The starting design is a 93-residue helical minibinder that lays its second and third helices against a bacterial polymerase beta nucleotidyltransferase domain-containing protein. Every structure and binding effect described here is computed, with nothing measured in the laboratory.

Target sequence: MKYGLSEEVINKINSVFAKYPQIKKVILYGSRAKGNYKNGSDIDLSLLGNEIALSLLYKIENSLDDLLLPYTFDLSVYSDIKSNELKEHIDRVGINFYSV

Starting binder sequence: MTPEEQLALLEETLDLAARLIEAIKAHKIPPESRRMFLRKAELVQAELEKFQPIFERDGHLSASQAEATMEFNQHLGRQGRRHERAVAAYAAQ

Here is the predicted structure of the unmutated complex.
């Protein structure tokens, strides 16, 4: 168990990311990165990579949802985040979840 | 997709975005959840609104724009179901 997620779940999630070469790195943040999550907590992920347009971001999110896991994903592209507070949070508590 | 199918999908997807935004504004859910649902729906709406004048000018969308519209349509459908569940959960306390 990492971040309240089994290794099987993590492997399934990472298999989705591996299908998209635009994704270079994925950072976990939020309650699961801080360790104060609950069973139903979202999986908050920020993607780093080359030219991840909004439609691609949501295609990736749809692929994750198709895994039919009992979790909700909240995806963003790190470079597109406008909130300084959110960027600072991710910089401070973010954990490398996936990288190529 | 034919241009006629592209236009139908674009109009349908814009309608989905508008209906979802109105539903989010009309129903009580936790404020952070409301902000998240609104942000996602409004981003899609803004992108689709860029496609309308392109279609009017060119009579069609590019392959990538048509694909984006299909992905936005699927995303809005999923977000609508998530929002419905959030409304139901909040009402049940």

The binder's third helix follows a target helix. Binder Phe72 rests against target Leu54, Ser55 and Tyr58, while binder Glu67, Glu71, Gln74, His75, Arg78 and Arg82 meet a largely polar stretch from target Tyr58 to Asp66. From the second helix, Val44 leans on target Tyr58, and Lys40 forms salt bridges with target Glu61 and Asp74. Each mutant is made from, and compared with, the parent sequence, meaning the best binder so far.

Glu32Lys ranks about level with the parent sequence. On the second helix, Glu32 has no lasting partner, whereas lysine forms a salt bridge with target Asp44. Meanwhile, binder Lys40 loses its bridge to target Asp74 and binder Arg82 leaves target Thr72, which may cancel the gain. The change is not kept.

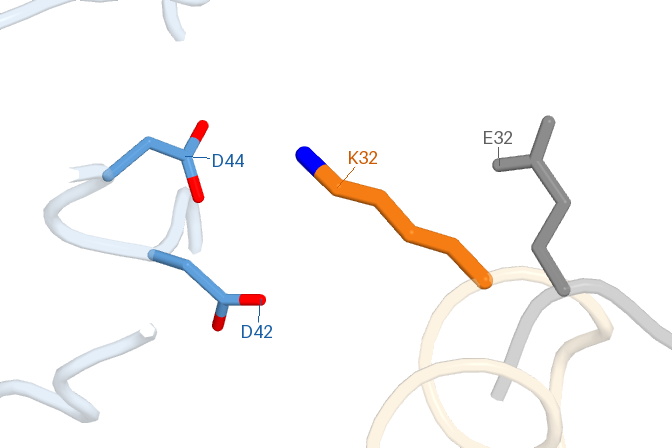
Glu32Lys near target Asp42 and Asp44, with the old side chain gray, the new one orange and target residues blue. The close-ups each come from a single predicted structure, whose polar contacts are dashed; the text counts only contacts that most of the models share.

Glu71Trp ranks worse. The original glutamate, on the third helix, lies against target Lys59. With tryptophan there, the binder cannot be placed reliably, so its new contacts are unknown. The large, rigid ring may fit poorly between the helices.

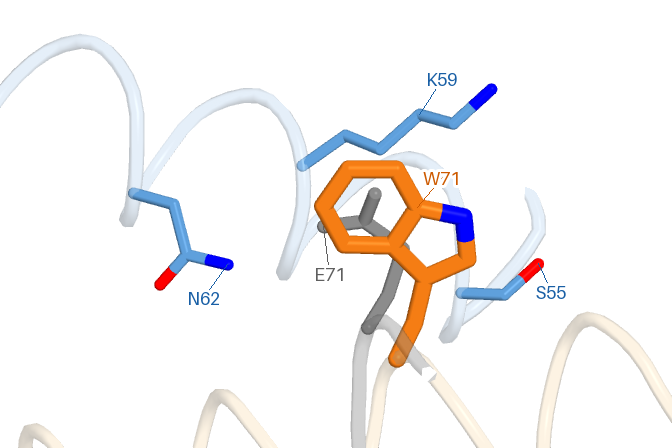
Glu71Trp with target Ser55, Lys59 and Asn62.

The Arg78Ala mutant also ranks worse. Arg78 hydrogen-bonds to target Asn62, lies along Asp65 and pairs with Asp66. The mutant's placement is uncertain, but alanine's methyl group is presumably too short to cover this patch, and it offers no hydrogen bond.

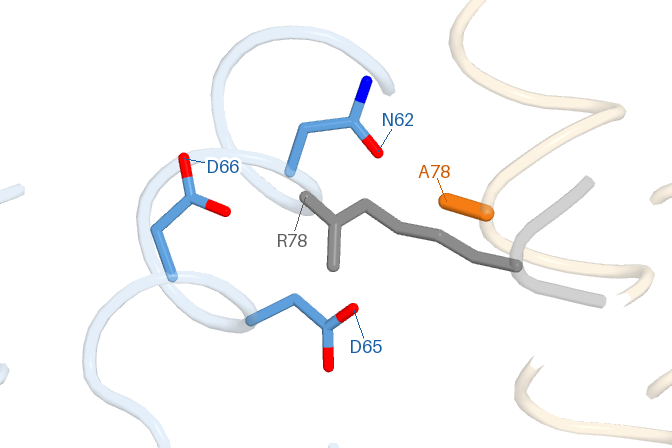
Arg78Ala with target Asn62, Asp65 and Asp66.

With Glu71Ile, the design ranks far better. Where glutamate meets only target Lys59, isoleucine nestles against Ser55, Tyr58 and Lys59. Binder Arg78 also gains a salt bridge to target Asp65, and binder Arg82 a hydrogen bond to the backbone of target Phe73. Given the tryptophan result, the site seems to suit a compact hydrophobic group that fits between the tyrosine ring and the lysine's carbon chain. This mutant becomes the parent sequence.

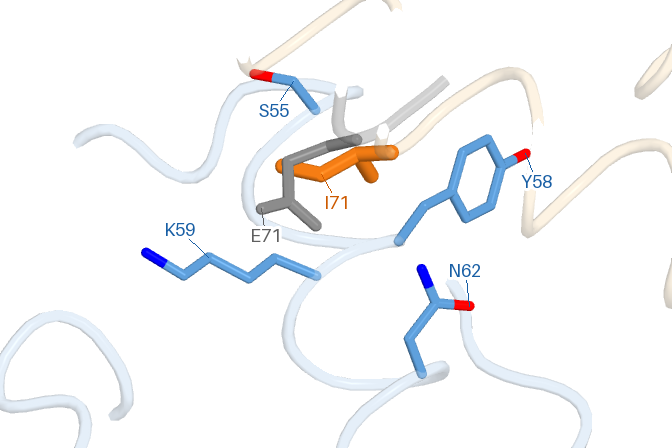
Glu71Ile with target Ser55, Tyr58, Lys59 and Asn62.

Glu67Trp ranks far worse than this new parent sequence. Glu67, early in the third helix, forms a salt bridge with target Lys59 that a neutral ring cannot supply. No dependable arrangement emerges for the mutant, and either lost charge or added bulk could be responsible.

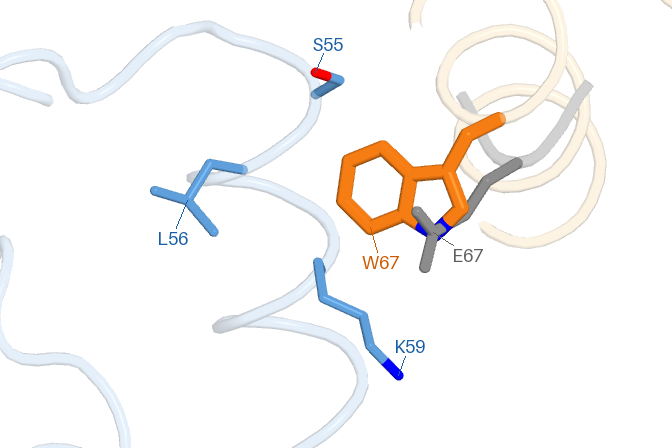
Glu67Trp with target Ser55, Leu56 and Lys59.

Together, Glu47Gln, Glu67Asp and Arg85Lys rank far worse. Binder position 47 grazes target Leu54 before and after, while Lys85 loses arginine's faint contact with target Thr72. Asp67 keeps the negative charge but no longer holds target Lys59, plausibly because it is one carbon shorter. That suggests reach matters, although the three effects cannot be separated.

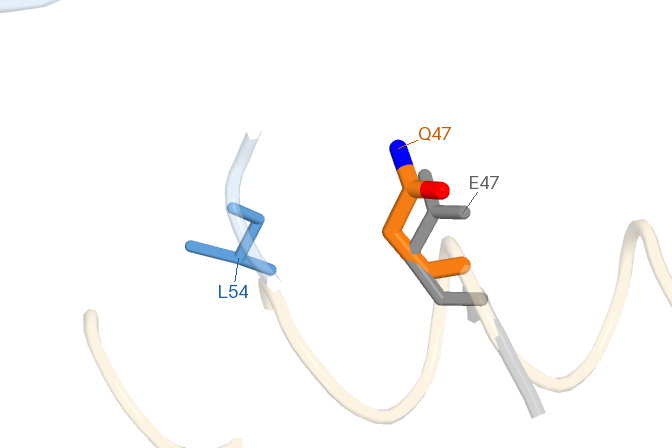
Glu47Gln beside target Leu54.

Arg82Glu ranks worse. In the parent sequence, Arg82 pairs with target Asp42, rests on Thr72 and hydrogen-bonds to the Phe73 backbone. Glutamate keeps none of this and is probably repelled by the nearby acids. Binder Gln74 settles against target Asn62, but binder Lys40 loses its bridge to target Asp74.

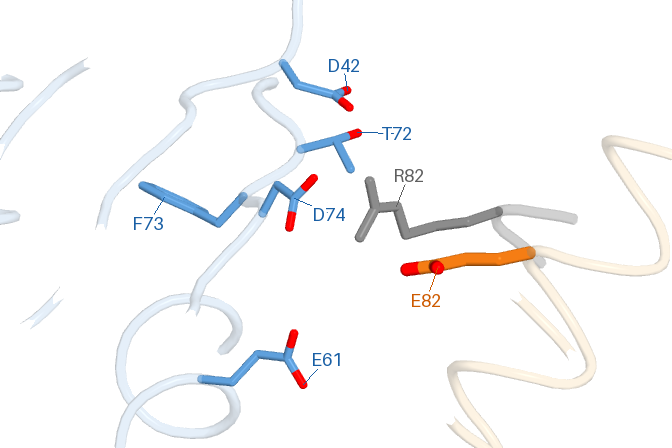
Arg82Glu with target Asp42, Glu61, Thr72, Phe73 and Asp74.

The mutant combining Phe72Leu, His75Arg and Arg82Lys ranks far worse. It alters the Arg82 network, the Phe72 ring covering target Leu54, Ser55 and Tyr58, and His75, which touches target Tyr58 and hydrogen-bonds to Glu61. Removing both rings may spoil the fit around the tyrosine, but there is no trustworthy model of this complex, and no single change can be blamed.

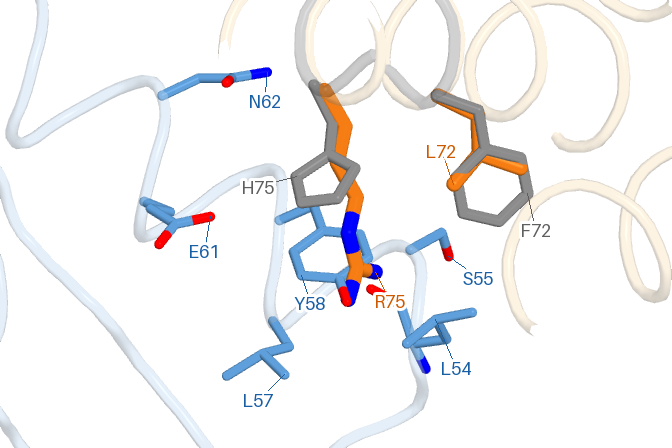
His75Arg and Phe72Leu, laid onto the earlier design's pose, near target Leu54, Ser55, Tyr58 and Glu61.

Leu43Phe, Gln74Met and Arg82Glu, made at once, rank far worse. Beforehand, binder Leu43 just brushes target Leu54 and binder Gln74 hydrogen-bonds to target Asn62; afterwards, the binder's position is unresolved. Arg82Glu is already unfavorable alone, and the extra bulk at 43 or the missing amide at 74 may add to the cost.

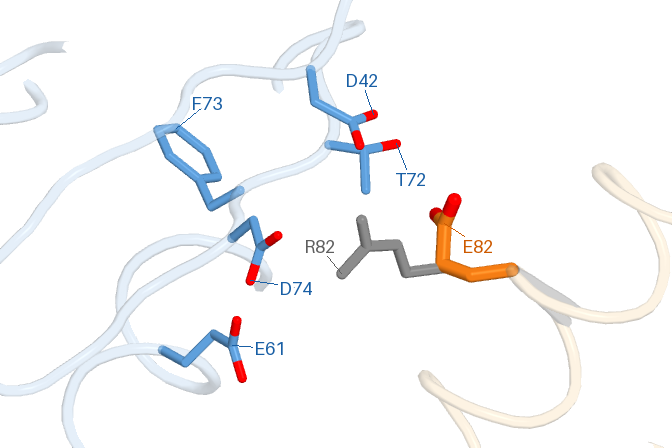
Arg82Glu, laid onto the earlier design's pose, near target Asp42, Thr72 and Phe73.

A mutant carrying Leu43Ile, Glu67Arg and Gln79Val likewise ranks far worse, and its contacts cannot be read reliably. In the parent sequence, Leu43 and Gln79 only skim target Leu54 and Glu61, respectively. Replacing the acidic partner of target Lys59 with a positive charge is therefore a likely culprit, though it is not isolated here.

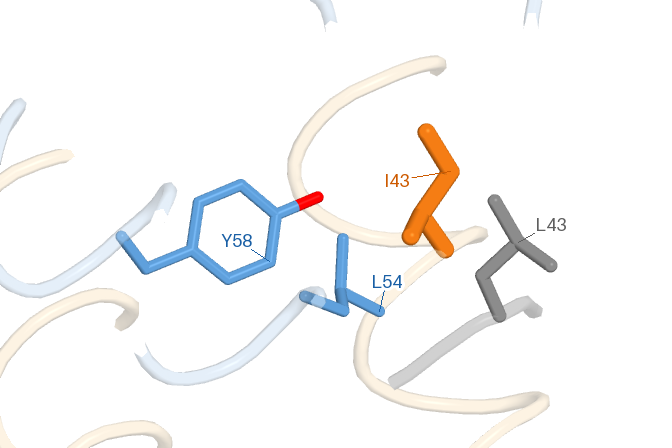
Leu43Ile with target Leu54 and Tyr58.

On its own, Glu67Lys ranks far worse. It puts a like charge where glutamate paired with target Lys59, and the binder finds no convincing placement. Every mutant that replaces Glu67 has fared badly, which suggests that both its charge and its length matter.

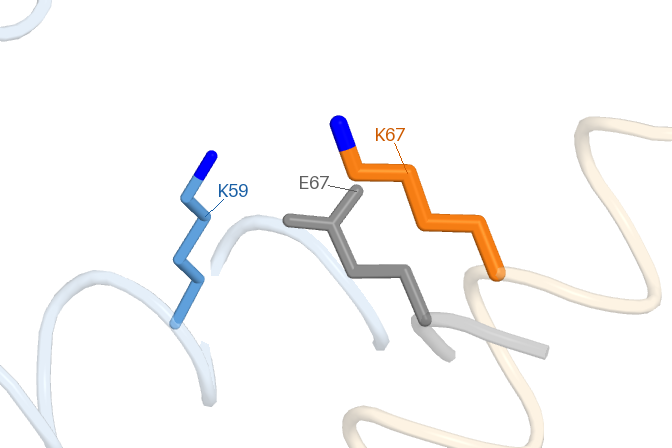
Glu67Lys beside target Lys59.

Ala68Met ranks far worse as well. Alanine on the third helix hardly reaches target Ser55, whereas methionine presses against it. However, binder Ile71 loses that same serine, and binder Arg82 loses its bond to the target Phe73 backbone. The longer side chain may crowd the helices, gaining a contact at the expense of more useful ones.

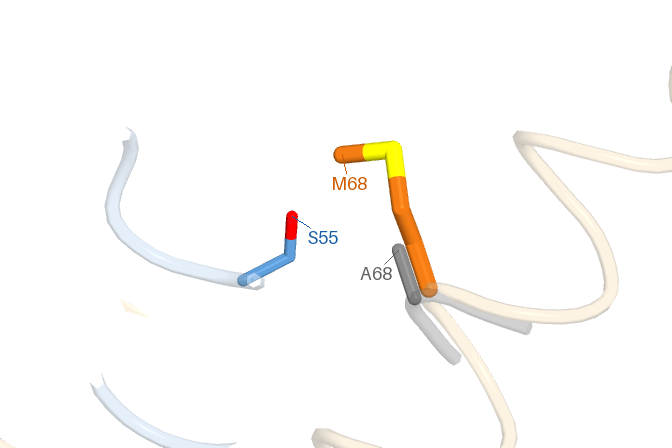
Ala68Met beside target Ser55.

Val44Leu, Arg78Tyr and Arg85Trp together rank far better. Binder Leu44 stays against target Tyr58. Tyr78 lies over target Asn62 and Asp65 and hydrogen-bonds to Asp66, while Trp85 has no steady partner. On the second helix, Met36 now meets target Thr72 and Asp74, and binder Arg39 takes over the bridge to that aspartate from binder Lys40. Binder Arg82 loses its backbone hydrogen bond. Credit cannot be divided among the changes, and all three join Ile71 in the parent sequence.

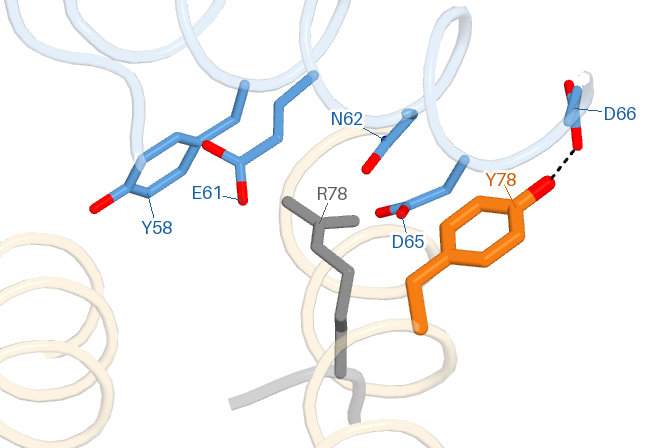
Arg78Tyr with target Tyr58, Glu61, Asn62, Asp65 and Asp66.

With Arg57Glu, Tyr78His and Trp85Arg, the design ranks far worse. Binder positions 57 and 85 make no lasting target contact before or after. His78 still covers target Asn62 and Asp65 but drops the bond to Asp66. The recently gained contacts of binder Met36 and Arg39 also vanish, and new polar links from binder Lys40, Gln74 and Arg82 apparently do not compensate.

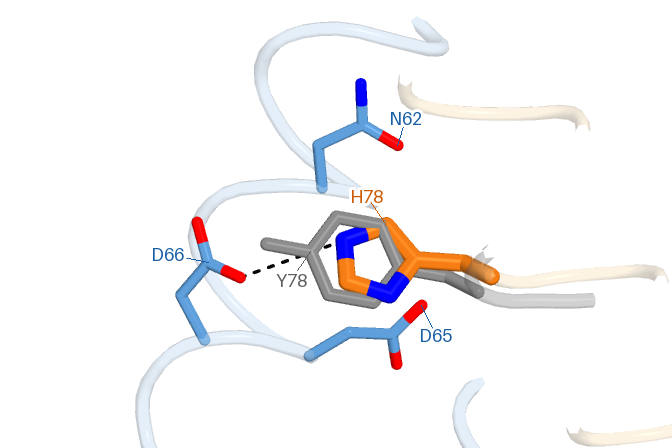
Tyr78His with target Asn62, Asp65 and Asp66.

Glu32Lys, tried again in the current parent sequence, ranks better and is kept. As before, lysine turns an idle position into a salt bridge with target Asp44, but now no other contact is lost. The value of a change evidently depends on its surroundings, perhaps here because binder Met36 and Arg39 already hold this end of the helix against the target.

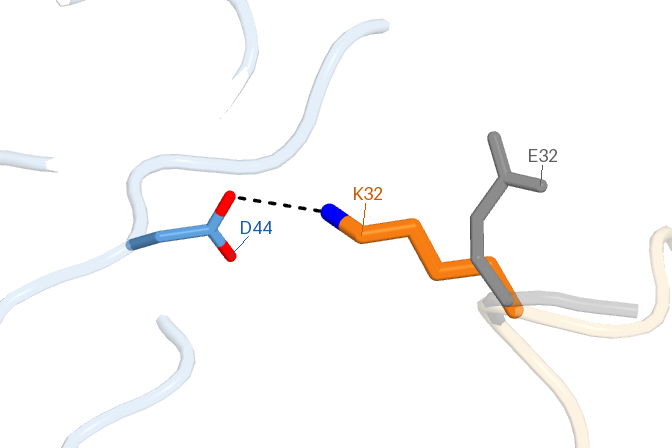
Glu32Lys beside target Asp44.

Trp85Arg alone ranks far worse, even though arginine gains a salt bridge to target Asp65 and tryptophan has no steady contact. Direct contacts at this position do not explain the result. Elsewhere, binder His75 gains contacts with target Glu61 and Asn62, while binder Lys32 loses target Asp44 and binder Met36 loses target Asp42 and Thr72. Tryptophan may therefore help indirectly, by favoring an arrangement that keeps the second helix engaged.

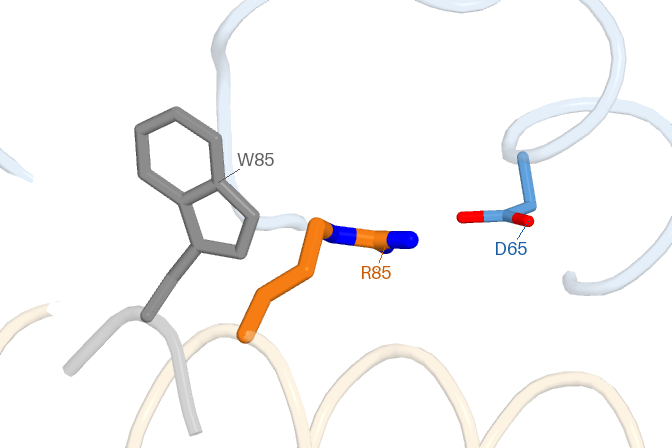
Trp85Arg beside target Asp65.

The combination of Leu44Val, Gln74Asp and Tyr78Arg ranks better. Valine, like leucine, rests on target Tyr58. Binder Asp74 hydrogen-bonds to target Asn62, which glutamine by now only grazes. Arg78 covers the same residues as tyrosine, but also bonds to the backbone of target Asn62 and bridges to Asp65 and Asp66, a natural match for that acidic pair. Binder Phe37 gains target Thr72, and binder Lys40 trades a backbone hydrogen bond with target Tyr58 for close packing. All three changes are carried forward, their individual shares unknown.

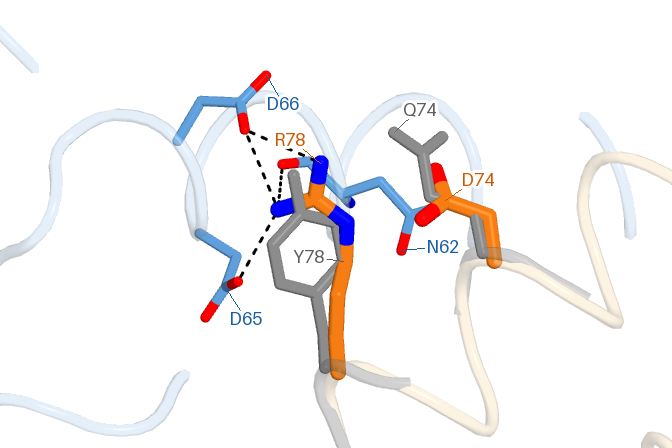
Tyr78Arg and Gln74Asp with target Asn62, Asp65 and Asp66.

Phe72Met leaves the ranking essentially unchanged. Methionine keeps the contacts with target Leu54 and Ser55 but loses Tyr58. Binder Lys40 regains its backbone hydrogen bond with that tyrosine and slips away from target Asp74. A flexible hydrophobic side chain seems able to stand in for the ring, but the parent sequence keeps phenylalanine.

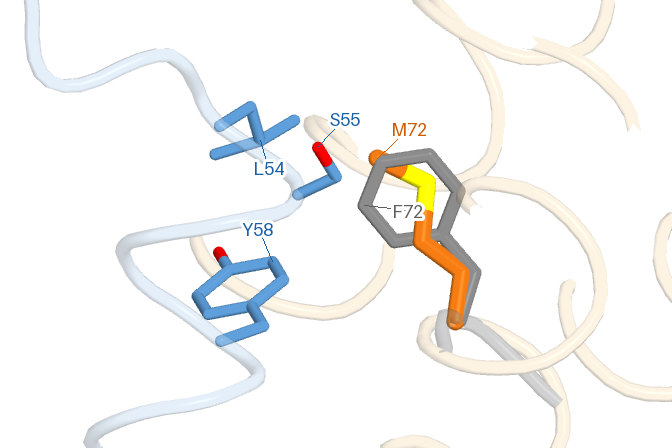
Phe72Met with target Leu54, Ser55 and Tyr58.

A mutant with Met36Gly, Lys40Arg and Glu47Asp, all on the second helix, ranks worse and is not kept. Binder Met36 lies against target Asp42, Thr72 and Asp74, and glycine holds none of them. Binder Arg40 stays on target Tyr58 but gives up lysine's salt bridge to Glu61, its contact with Asp74 and its hydrogen bond to the Phe73 backbone. Binder position 47 rests on target Leu54 with either acid. Nearby, binder Lys32, Phe37 and Arg39 lose target Asp44, Thr72 and Asp74, respectively, which suggests that this end of the helix loosens, although the cost cannot be assigned to any one change.

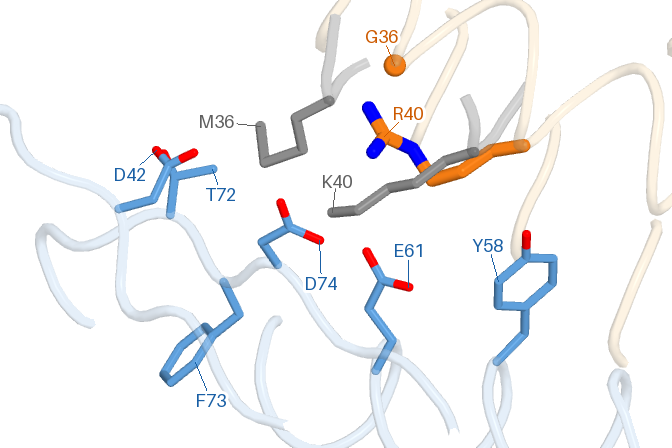
Lys40Arg and Met36Gly with target Asp42, Tyr58, Glu61, Thr72, Phe73 and Asp74.

The best design overall thus differs from the start by Glu32Lys, Glu71Ile, Gln74Asp and Arg85Trp. It ranks far better than the starting design, and its interface is predicted with confidence.

Final binder sequence: MTPEEQLALLEETLDLAARLIEAIKAHKIPPKSRRMFLRKAELVQAELEKFQPIFERDGHLSASQAEATMIFNDHLGRQGRRHEWAVAAYAAQ

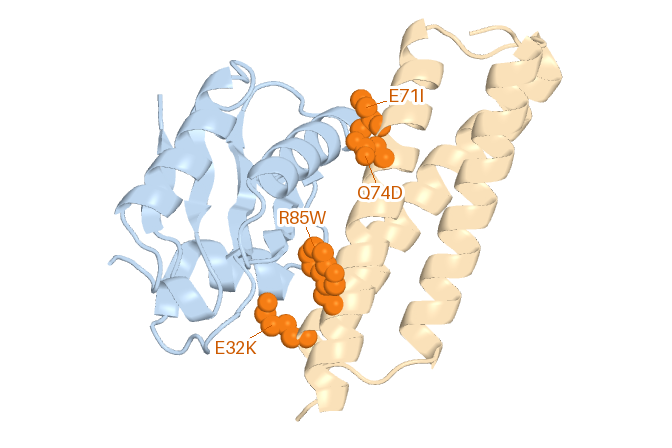
The whole final complex, with the target pale blue, the binder pale orange and side chains that differ from the start shown as orange spheres.

Against this target, the predictions favor a snug hydrophobic center flanked by matching charges. At the center, binder Val44, Ile71 and Phe72 cover target Leu54, Ser55, Tyr58 and Lys59, with binder His75 touching the tyrosine and bonding to target Glu61. Position 71 does best with a compact hydrophobic residue, position 72 accepts phenylalanine or methionine, and position 68 is better left small.

Around that center, the predictions favor glutamate at binder 67 for target Lys59, a hydrogen-bonding residue such as aspartate at binder 74 for target Asn62, and a long hydrogen-bond donor at binder 78, arginine or possibly tyrosine, for target Asp65 and Asp66. Binder Lys32, Arg39, Lys40 and Arg82 supply positive charge to the acidic surface, binder Met36 lies against the target's strands, and binder Trp85 is preferred to arginine despite lacking a steady contact. The things to avoid are replacing Glu67, even with aspartate, crowding position 68, putting tryptophan at 71, cutting 78 down to alanine, and placing an acid at 82.